Designing a minibinder against competence/damage-inducible protein CinA

The target is CinA from Murinocardiopsis flavida, possibly a single domain of it: MLVERGLTLAAAESLTGGLIGATITAVPGVSASYLGGVISYDNQVKTGVLGVPADLLERCGAVHPEVATAMALGVRRLVPATFGLAVTGVAGPDPQDGRPPGTVFAAVAGPGGSVRSAEFALSGDRALIRNDTVLHGLELVAAMVAEIKPK

The starting binder, and first baseline, is: QILRNYFYAKLIVEYLLYGDGSVTTPEEFEEDFIEWAKENYDDDGDEIIFTDENGESAVFKVEELEERFRKLFQ

This is the structural model for those sequences.
Amino acid sequence: MLVERGLTLAAAESLTGGLIGATITAVPGVSASYLGGVISYDNQVKTGVLGVPADLLERCGAVHPEVATAMALGVRRLVPATFGLAVTGVAGPDPQDGRPPGTVFAAVAGPGGSVRSAEFALSGDRALIRNDTVLHGLELVAAMVAEIKPK
Amino acid sequence: QILRNYFYAKLIVEYLLYGDGSVTTPEEFEEDFIEWAKENYDDDGDEIIFTDENGESAVFKVEELEERFRKLFQ
């Protein structure tokens, strides 16, 4: 899909701490399509690098669907890439921003201002939540690149 | 669980890079991905054996993948 169509991907990570990029780059030949990403672990990086509105983070905290969308749009624009994947959520063990561990928001931004988003309620410990986020984020990218419309 | 999820994530990345998918429904996506995986890896009809470039492998039941896609598009 990506290689044949000459399309590119970038990632904006938070709770995953670089695991999305590490997983993607473990696959041989990925350099044809994956350009890189930003690990926006702190809100300062979300705002300063990805352009997430500071007032949005102040009102809603970082674990929020609009923040995931803003991060995806930001990384797509910054690199630039055809698609931008973003994830933000609570790996645990403690809750964050009023959300329990396992709460994850993901977004993929693409051409023409298109955005596909999802919310996950993941189970398990910190390590499992982080790795499941990688998988769910990549599945969301695949659905968008394949041009599947949400129902 | 983590290692299996890691192998599955790598399989999704390969499908992203090299898959032929042009689909409009979650069911079509699921079918295309599973068919692509069966064409590229060993299968017995009910299971797919993903083997990476290092010879390391993980086994995925087709029904497990189907359940996973249902959750993704809910």
């Amino acid at each position: 899909m990506l290689v044949e169509r000459g399309l590119t991907l970038a990632a904006a990570e938070s709770l995953t701490g670089g695991l999305i990029g590490a997983t993607i780059t473990a696959v041989p030949g990925v350099s044809a399509s994956y350009l890189g990403g930003v690990i926006s672990y702190d809100n300062q990086v979300k705002t300063g690098v990805l352009g997430v509105p500071a007032d949005l983070l102040e009102r809603c905290g970082a674990v929020h669907p609009e923040v995931a969308t803003a991060m995806a749009l930001g990384v797509r624009r910054l690199v630039p890439a055809t698609f931008g994947l973003a994830v933000t959520g609570v790996a645990g063990p403690d809750p964050q921003d009023g959300r329990p561990p396992g709460t994850v928001f993901a977004a993929v931004a693409g051409p023409g201002g298109s955005v596909r988003s999802a919310e996950f309620a993941l189970s398990g410990d910190r390590a499992l939540i982080r790795n499941d986020t990688v998988l769910h984020g990549l599945e969301l990218v695949a659905a968008m690149v394949a041009e599947i419309k949400p129902k | 669980q983590i290692l299996r999820n890691y192998f599955y994530a790598k399989l999704i990345v390969e499908y992203l890079l090299y898959g032929d998918g042009s689909v409009t429904t979650p069911e079509e996506f699921e079918e295309d991905f599973i068919e692509w995986a069966k064409e590229n890896y060993d299968d017995d009809g009910d299971e797919i054996i993903f083997t990476d470039e290092n010879g390391e492998s993980a086994v995925f039941k087709v029904e497990e993948l189907e359940e996973r896609f249902r959750k993704l598009f809910q």

All structures and binding outcomes here are computed predictions, and none has been measured.

Q: Trial 1 combines the binder mutations A9T, Y18F and E53K. The old residues touch target L135, V3 and P28, respectively. What follows?

A: Predicted affinity is lower, so the baseline stays. T9 still meets target L135 and F18 adds target G29, but K53 leaves P28, and the binder's N-terminus loses target A127 and L128. The lost packing may matter, though no single mutation can be blamed.

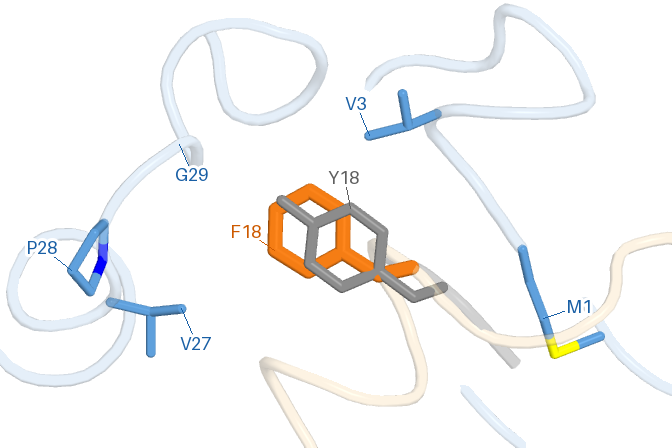
Binder Y18F near target V3, P28 and G29, with the old side chain gray, the new one orange and target residues blue. In every panel, a dashed line is a polar contact in that particular model; some don't hold up in repeat predictions, and the text doesn't count them.

Q: Trial 2 makes L72M in the binder's third helix, where leucine rests against target E139. How does methionine compare?

A: It is predicted to be tolerated, without displacing the baseline. M72 keeps target E139 and also reaches A143. Either flexible or branched hydrophobic bulk seems to serve here.

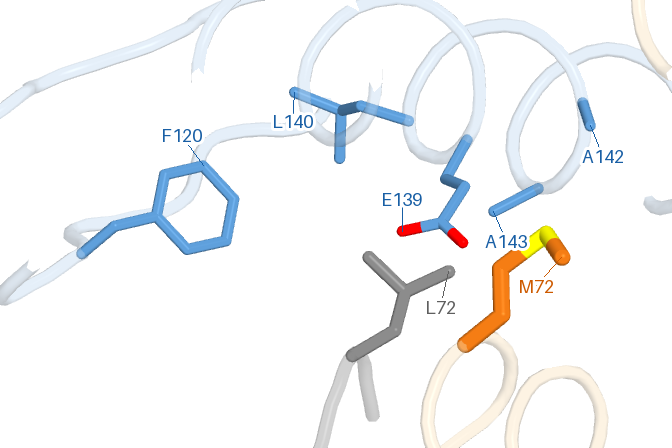
Binder L72M beside target E139 and A143.

Q: Trial 3 is I12S, in the binder's first helix. Isoleucine lies against target L138 and E139. What does serine do?

A: It is predicted to weaken binding greatly and is dropped. The binder can no longer be placed reliably, so new contacts are unknown. A small polar residue probably cannot cover target L138 and the aliphatic stem of E139.

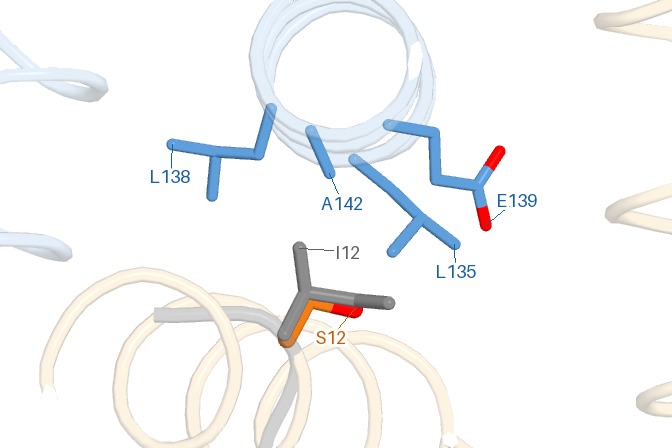
Binder I12S with target L135, L138, E139 and A142.

Q: Trial 4 joins L16Q, G19S and V23M. Binder L16 contacts target V141, A142 and V145, and its backbone hydrogen-bonds to those of target M1 and L2. Binder G19 bonds likewise to target M1, while V23 touches target I148. What is the effect?

A: The set is predicted to be damaging and is not kept. The backbone bonds survive, but Q16 loses target V141 and V145, and M23 only grazes target M1 and A146. A polar amide plausibly suits the valine patch poorly, although its effect is not isolated.

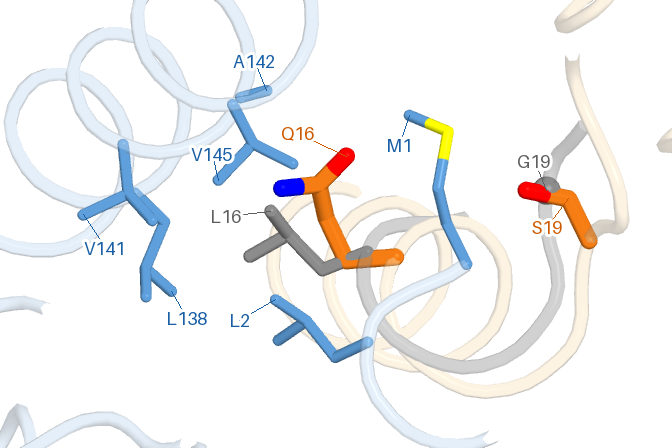
Binder L16Q and G19S near target M1, L2, V141, A142 and V145.

Q: Trial 5 tries I2P at the start of the binder's first helix, where isoleucine contacts target A127, L128 and N131. Does it matter?

A: Predicted affinity is about the same, and the baseline stands. P2 has no lasting target contact, while binder G21 and L72 gain backbone hydrogen bonds to target E4 and R116. The N-terminal packing may be dispensable, or those bonds may compensate.

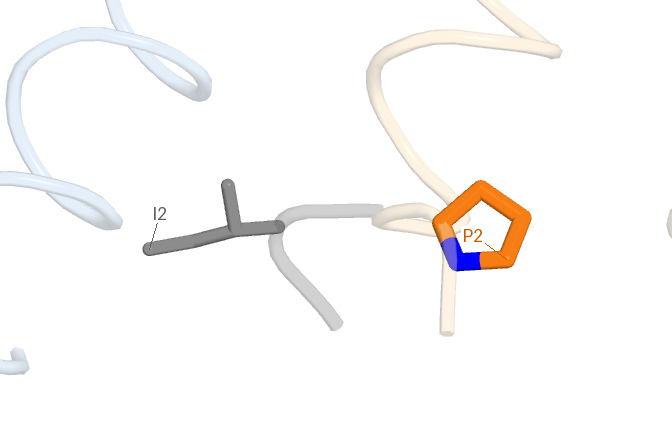
Binder I2P, with the old binder laid onto the new pose and no target residue close enough to draw.

Q: Trial 6 makes Q1M. This terminal binder residue leans on target L128. What happens?

A: The mutation is predicted to be tolerated but is not adopted. Binder M1 only brushes target L128, probably because a loose chain end buries little surface.

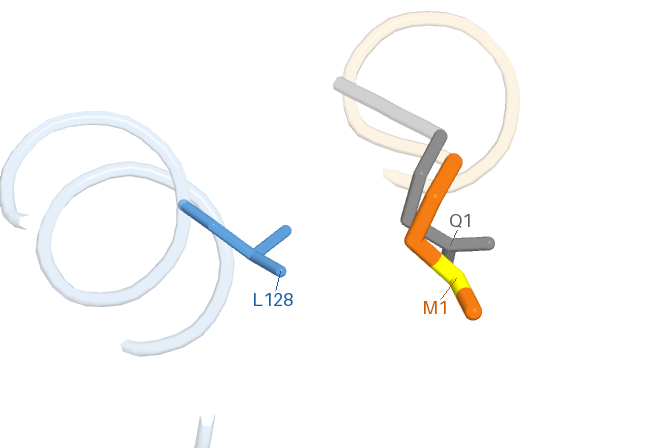
Binder Q1M beside target L128.

Q: Trial 7 is E27D, in the binder's second helix, at a site with no regular target contact. What is expected?

A: Predicted binding hardly changes, and the baseline remains. D27 also stays clear of the target and keeps the negative charge, which likely explains the similarity.

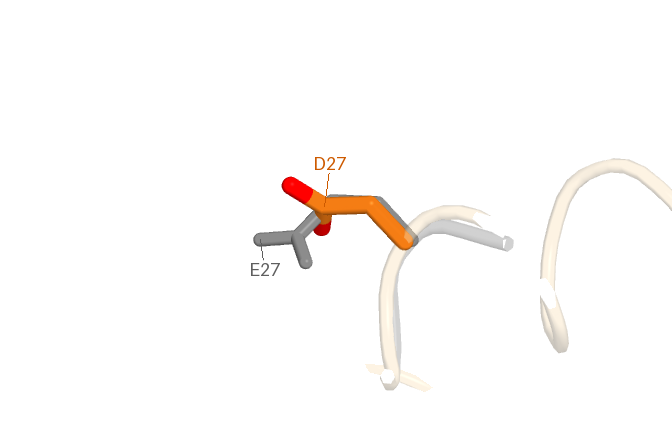
Binder E27D, with the old binder laid onto the new pose and no target residue within drawing range.

Q: Trial 8 combines I12N, L16N and L17Y. Binder I12 covers target L138 and E139, L16 covers V141, A142 and V145, and L17 covers V3 and V30. Both leucines also make backbone bonds to the target's N-terminus. How does the variant fare?

A: Predicted affinity is far lower, and it is discarded. No dependable pose emerges. Polar residues at binder 12 and 16 probably spoil the hydrophobic face, consistent with trials 3 and 4, but the three contributions cannot be separated.

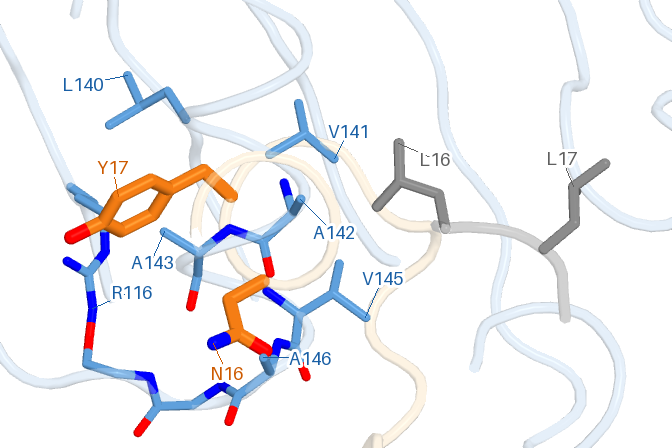
Binder L17Y and L16N, with the variant laid onto the earlier design's pose, near target V141, A142, V145 and A146.

Q: Trial 9 makes I12M, S22G and T25D. Binder I12 touches target L138 and E139; in the loop, S22 has no consistent partner and T25 skims target I148. What results?

A: Together they are predicted to be tolerated, leaving the baseline in place. M12 retains both target contacts, G22 forms a backbone bond with target A146, and D25 sits clear. Alongside the serine and asparagine variants, this suggests that position 12 needs hydrophobic bulk more than a particular shape.

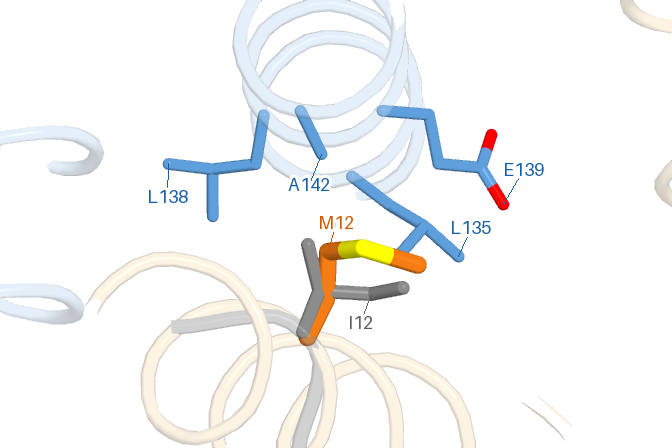
Binder I12M with target L135, L138, E139 and A142.

Q: Trial 10 is T24S, in the loop after the binder's first helix. Threonine lightly touches target E147, I148 and K149. What does removing its methyl group do?

A: It is predicted to strengthen binding, and T24S enters the baseline. S24 makes a backbone hydrogen bond to target K149, and binder G21 gains one to target E4, though binder L16 loses target V141 and its bond to M1. The smaller side chain may let the loop settle against the target's C-terminal tail.

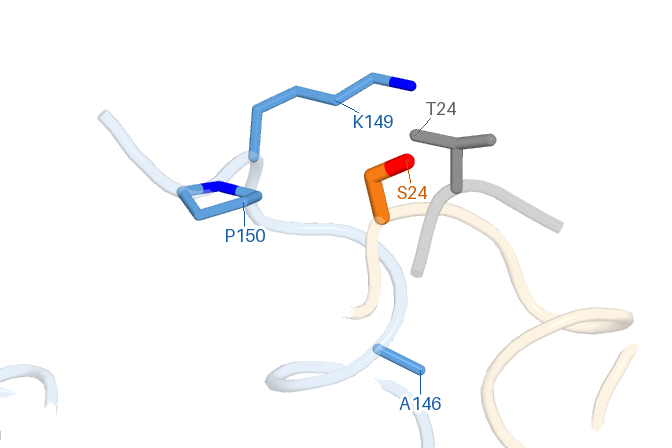
Binder T24S near target A146, K149 and P150, with the old binder laid onto the new pose.

Q: Trial 11 adds K10L to this baseline. The lysine, in the binder's first helix, lies along target V27. How does leucine perform?

A: It is predicted to be severely damaging and is rejected. L10 contacts target T23 instead of V27, and binder G21 loses its bond to target E4. Lysine's long stem may reach V27 better while keeping its charge in water, but the contacts do not fully explain so large a drop.

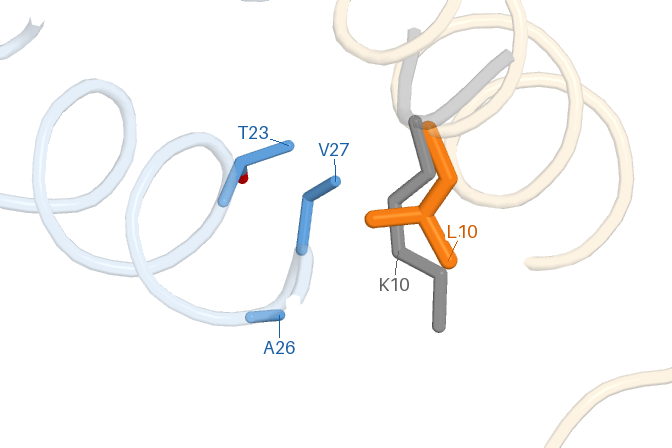
Binder K10L with target T23, A26 and V27.

Q: Trial 12 makes D46E in a binder loop that has no sustained contact with the target. What is the outcome?

A: Predicted affinity is lower, so D46 stays. E46 does not engage the target either. Elsewhere, binder G21 loses target E4 while L16 regains target M1 and V141. These shifts offer no clear explanation.

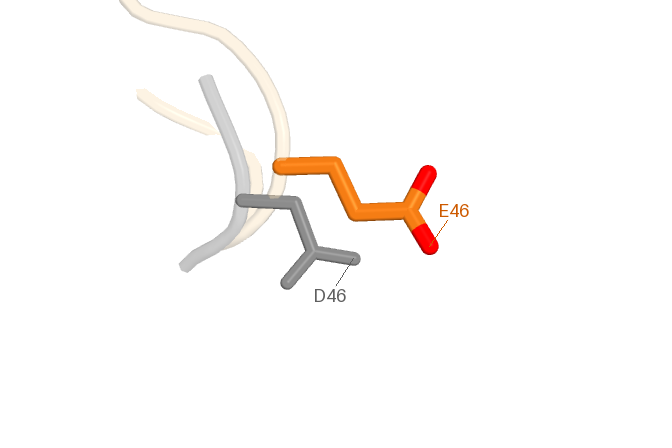
Binder D46E, with no target residue near enough to show.

Q: Trial 13 combines E30V in the binder's second helix with E66R and F69M in its third. None of the old residues regularly meets the target. What follows?

A: The combination is predicted to be advantageous, and all three join T24S in the baseline. The new residues also stay off the target, but binder L16 recovers target M1 and V141, and L17 gains target L2. Altered helix packing or reduced negative charge might help, though no mutation can be credited alone.

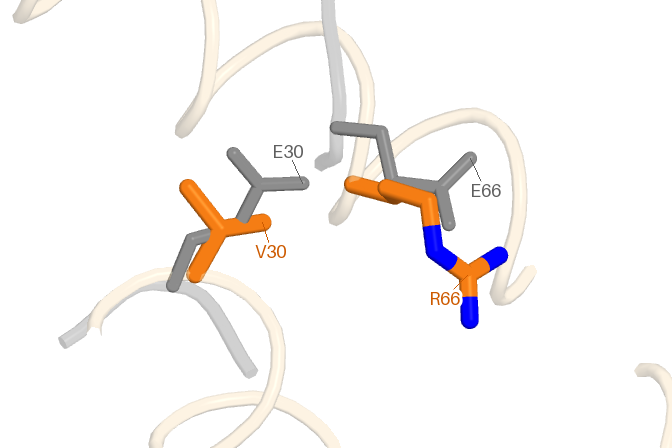
Binder E30V and E66R, with no target residue close enough to draw.

Q: Trial 14 is Y15A, late in the binder's first helix, where the ring rests on target M1. How does alanine compare?

A: It is predicted to weaken binding, so tyrosine is retained. A15 scarcely reaches target M1, and binder K10, L16 and R68 lose target V27, L2 and L135, respectively, despite some gains elsewhere. The ring probably provides cover for the methionine that a methyl group cannot.

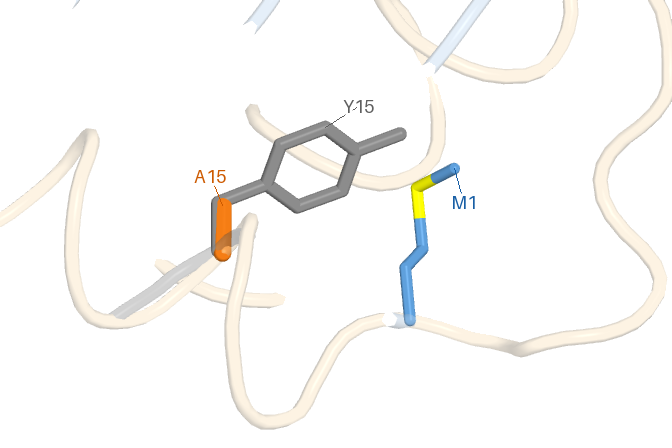
Binder Y15A beside target M1.

Q: Trial 15 makes F7L in the binder's first helix. The phenylalanine has no persistent target contact. What does leucine do?

A: Predicted affinity is higher, and F7L joins the baseline. L7 does not meet the target either; binder E53 regains target P28, while L17 loses target L2. The effect is presumably indirect, and the contacts leave its cause open.

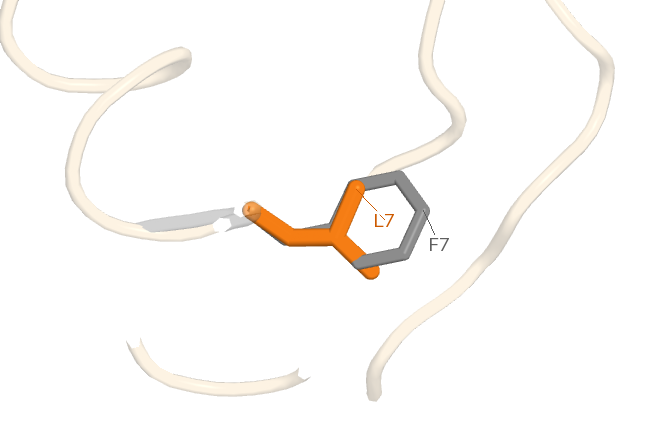
Binder F7L, with no target residue within drawing range.

Q: Trial 16 is R70E, reversing a charge in the binder's third helix at a site without a stable target partner. What happens?

A: The reversal is predicted to be tolerated, and the baseline is unchanged. E70 remains off the interface, where its charge apparently matters little.

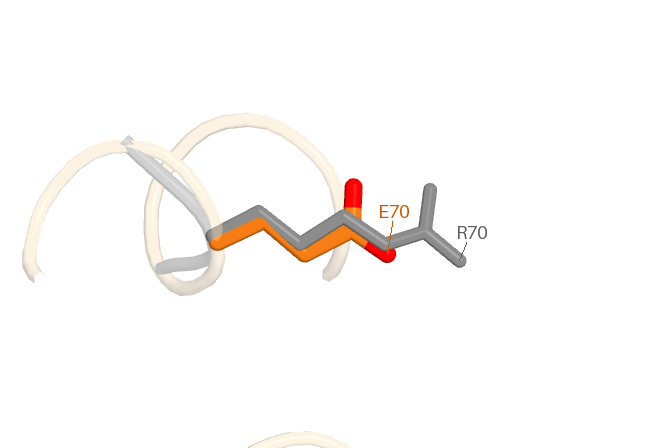
Binder R70E, with no target residue near enough to show.

The best design carries F7L, T24S, E30V, E66R and F69M. It has a confidently modelled interface and is predicted to bind far more strongly than the start: QILRNYLYAKLIVEYLLYGDGSVSTPEEFVEDFIEWAKENYDDDGDEIIFTDENGESAVFKVEELRERMRKLFQ

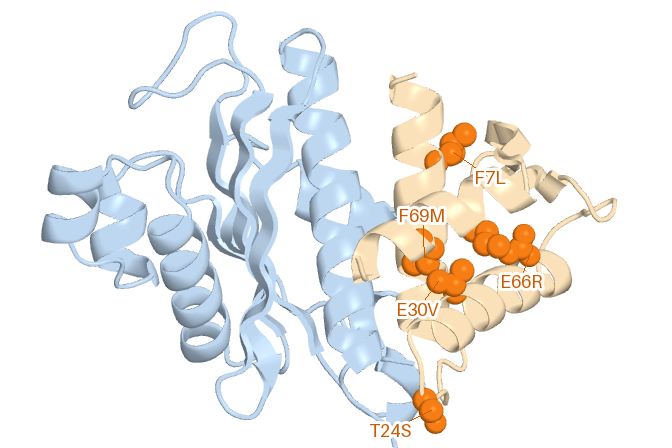
The whole final complex, with the target pale blue, the binder pale orange and side chains that differ from the start as orange spheres.

For this target, the predictions favor a largely hydrophobic helix face. Binder 12 needs a substantial nonpolar side chain, such as isoleucine or methionine, against target L138. Leucine at 16 covers target V141, A142 and V145, and V13 and L17 extend the surface over target I24, V27, V3 and V30. Position 15 favors a large ring over target M1, and position 10 favors lysine beside target V27.

Around this core, the model shows backbone bonds from binder 16, 17 and 19 to the target's N-terminus, a hydrogen bond from binder N5 to target D132, and a salt bridge from binder R68 to target E139, none tested by a single mutation. Serine is favored over threonine at binder 24, although its bond to target K149 does not persist in the final model.

The predictions argue against polar residues at binder 12 and probably 16, alanine at 15, leucine at 10 and glutamate at 46. Positions 1, 2, 27, 70 and 72 accept the changes tried. Residues off the interface also deserve attention, since several of the predicted gains arise there.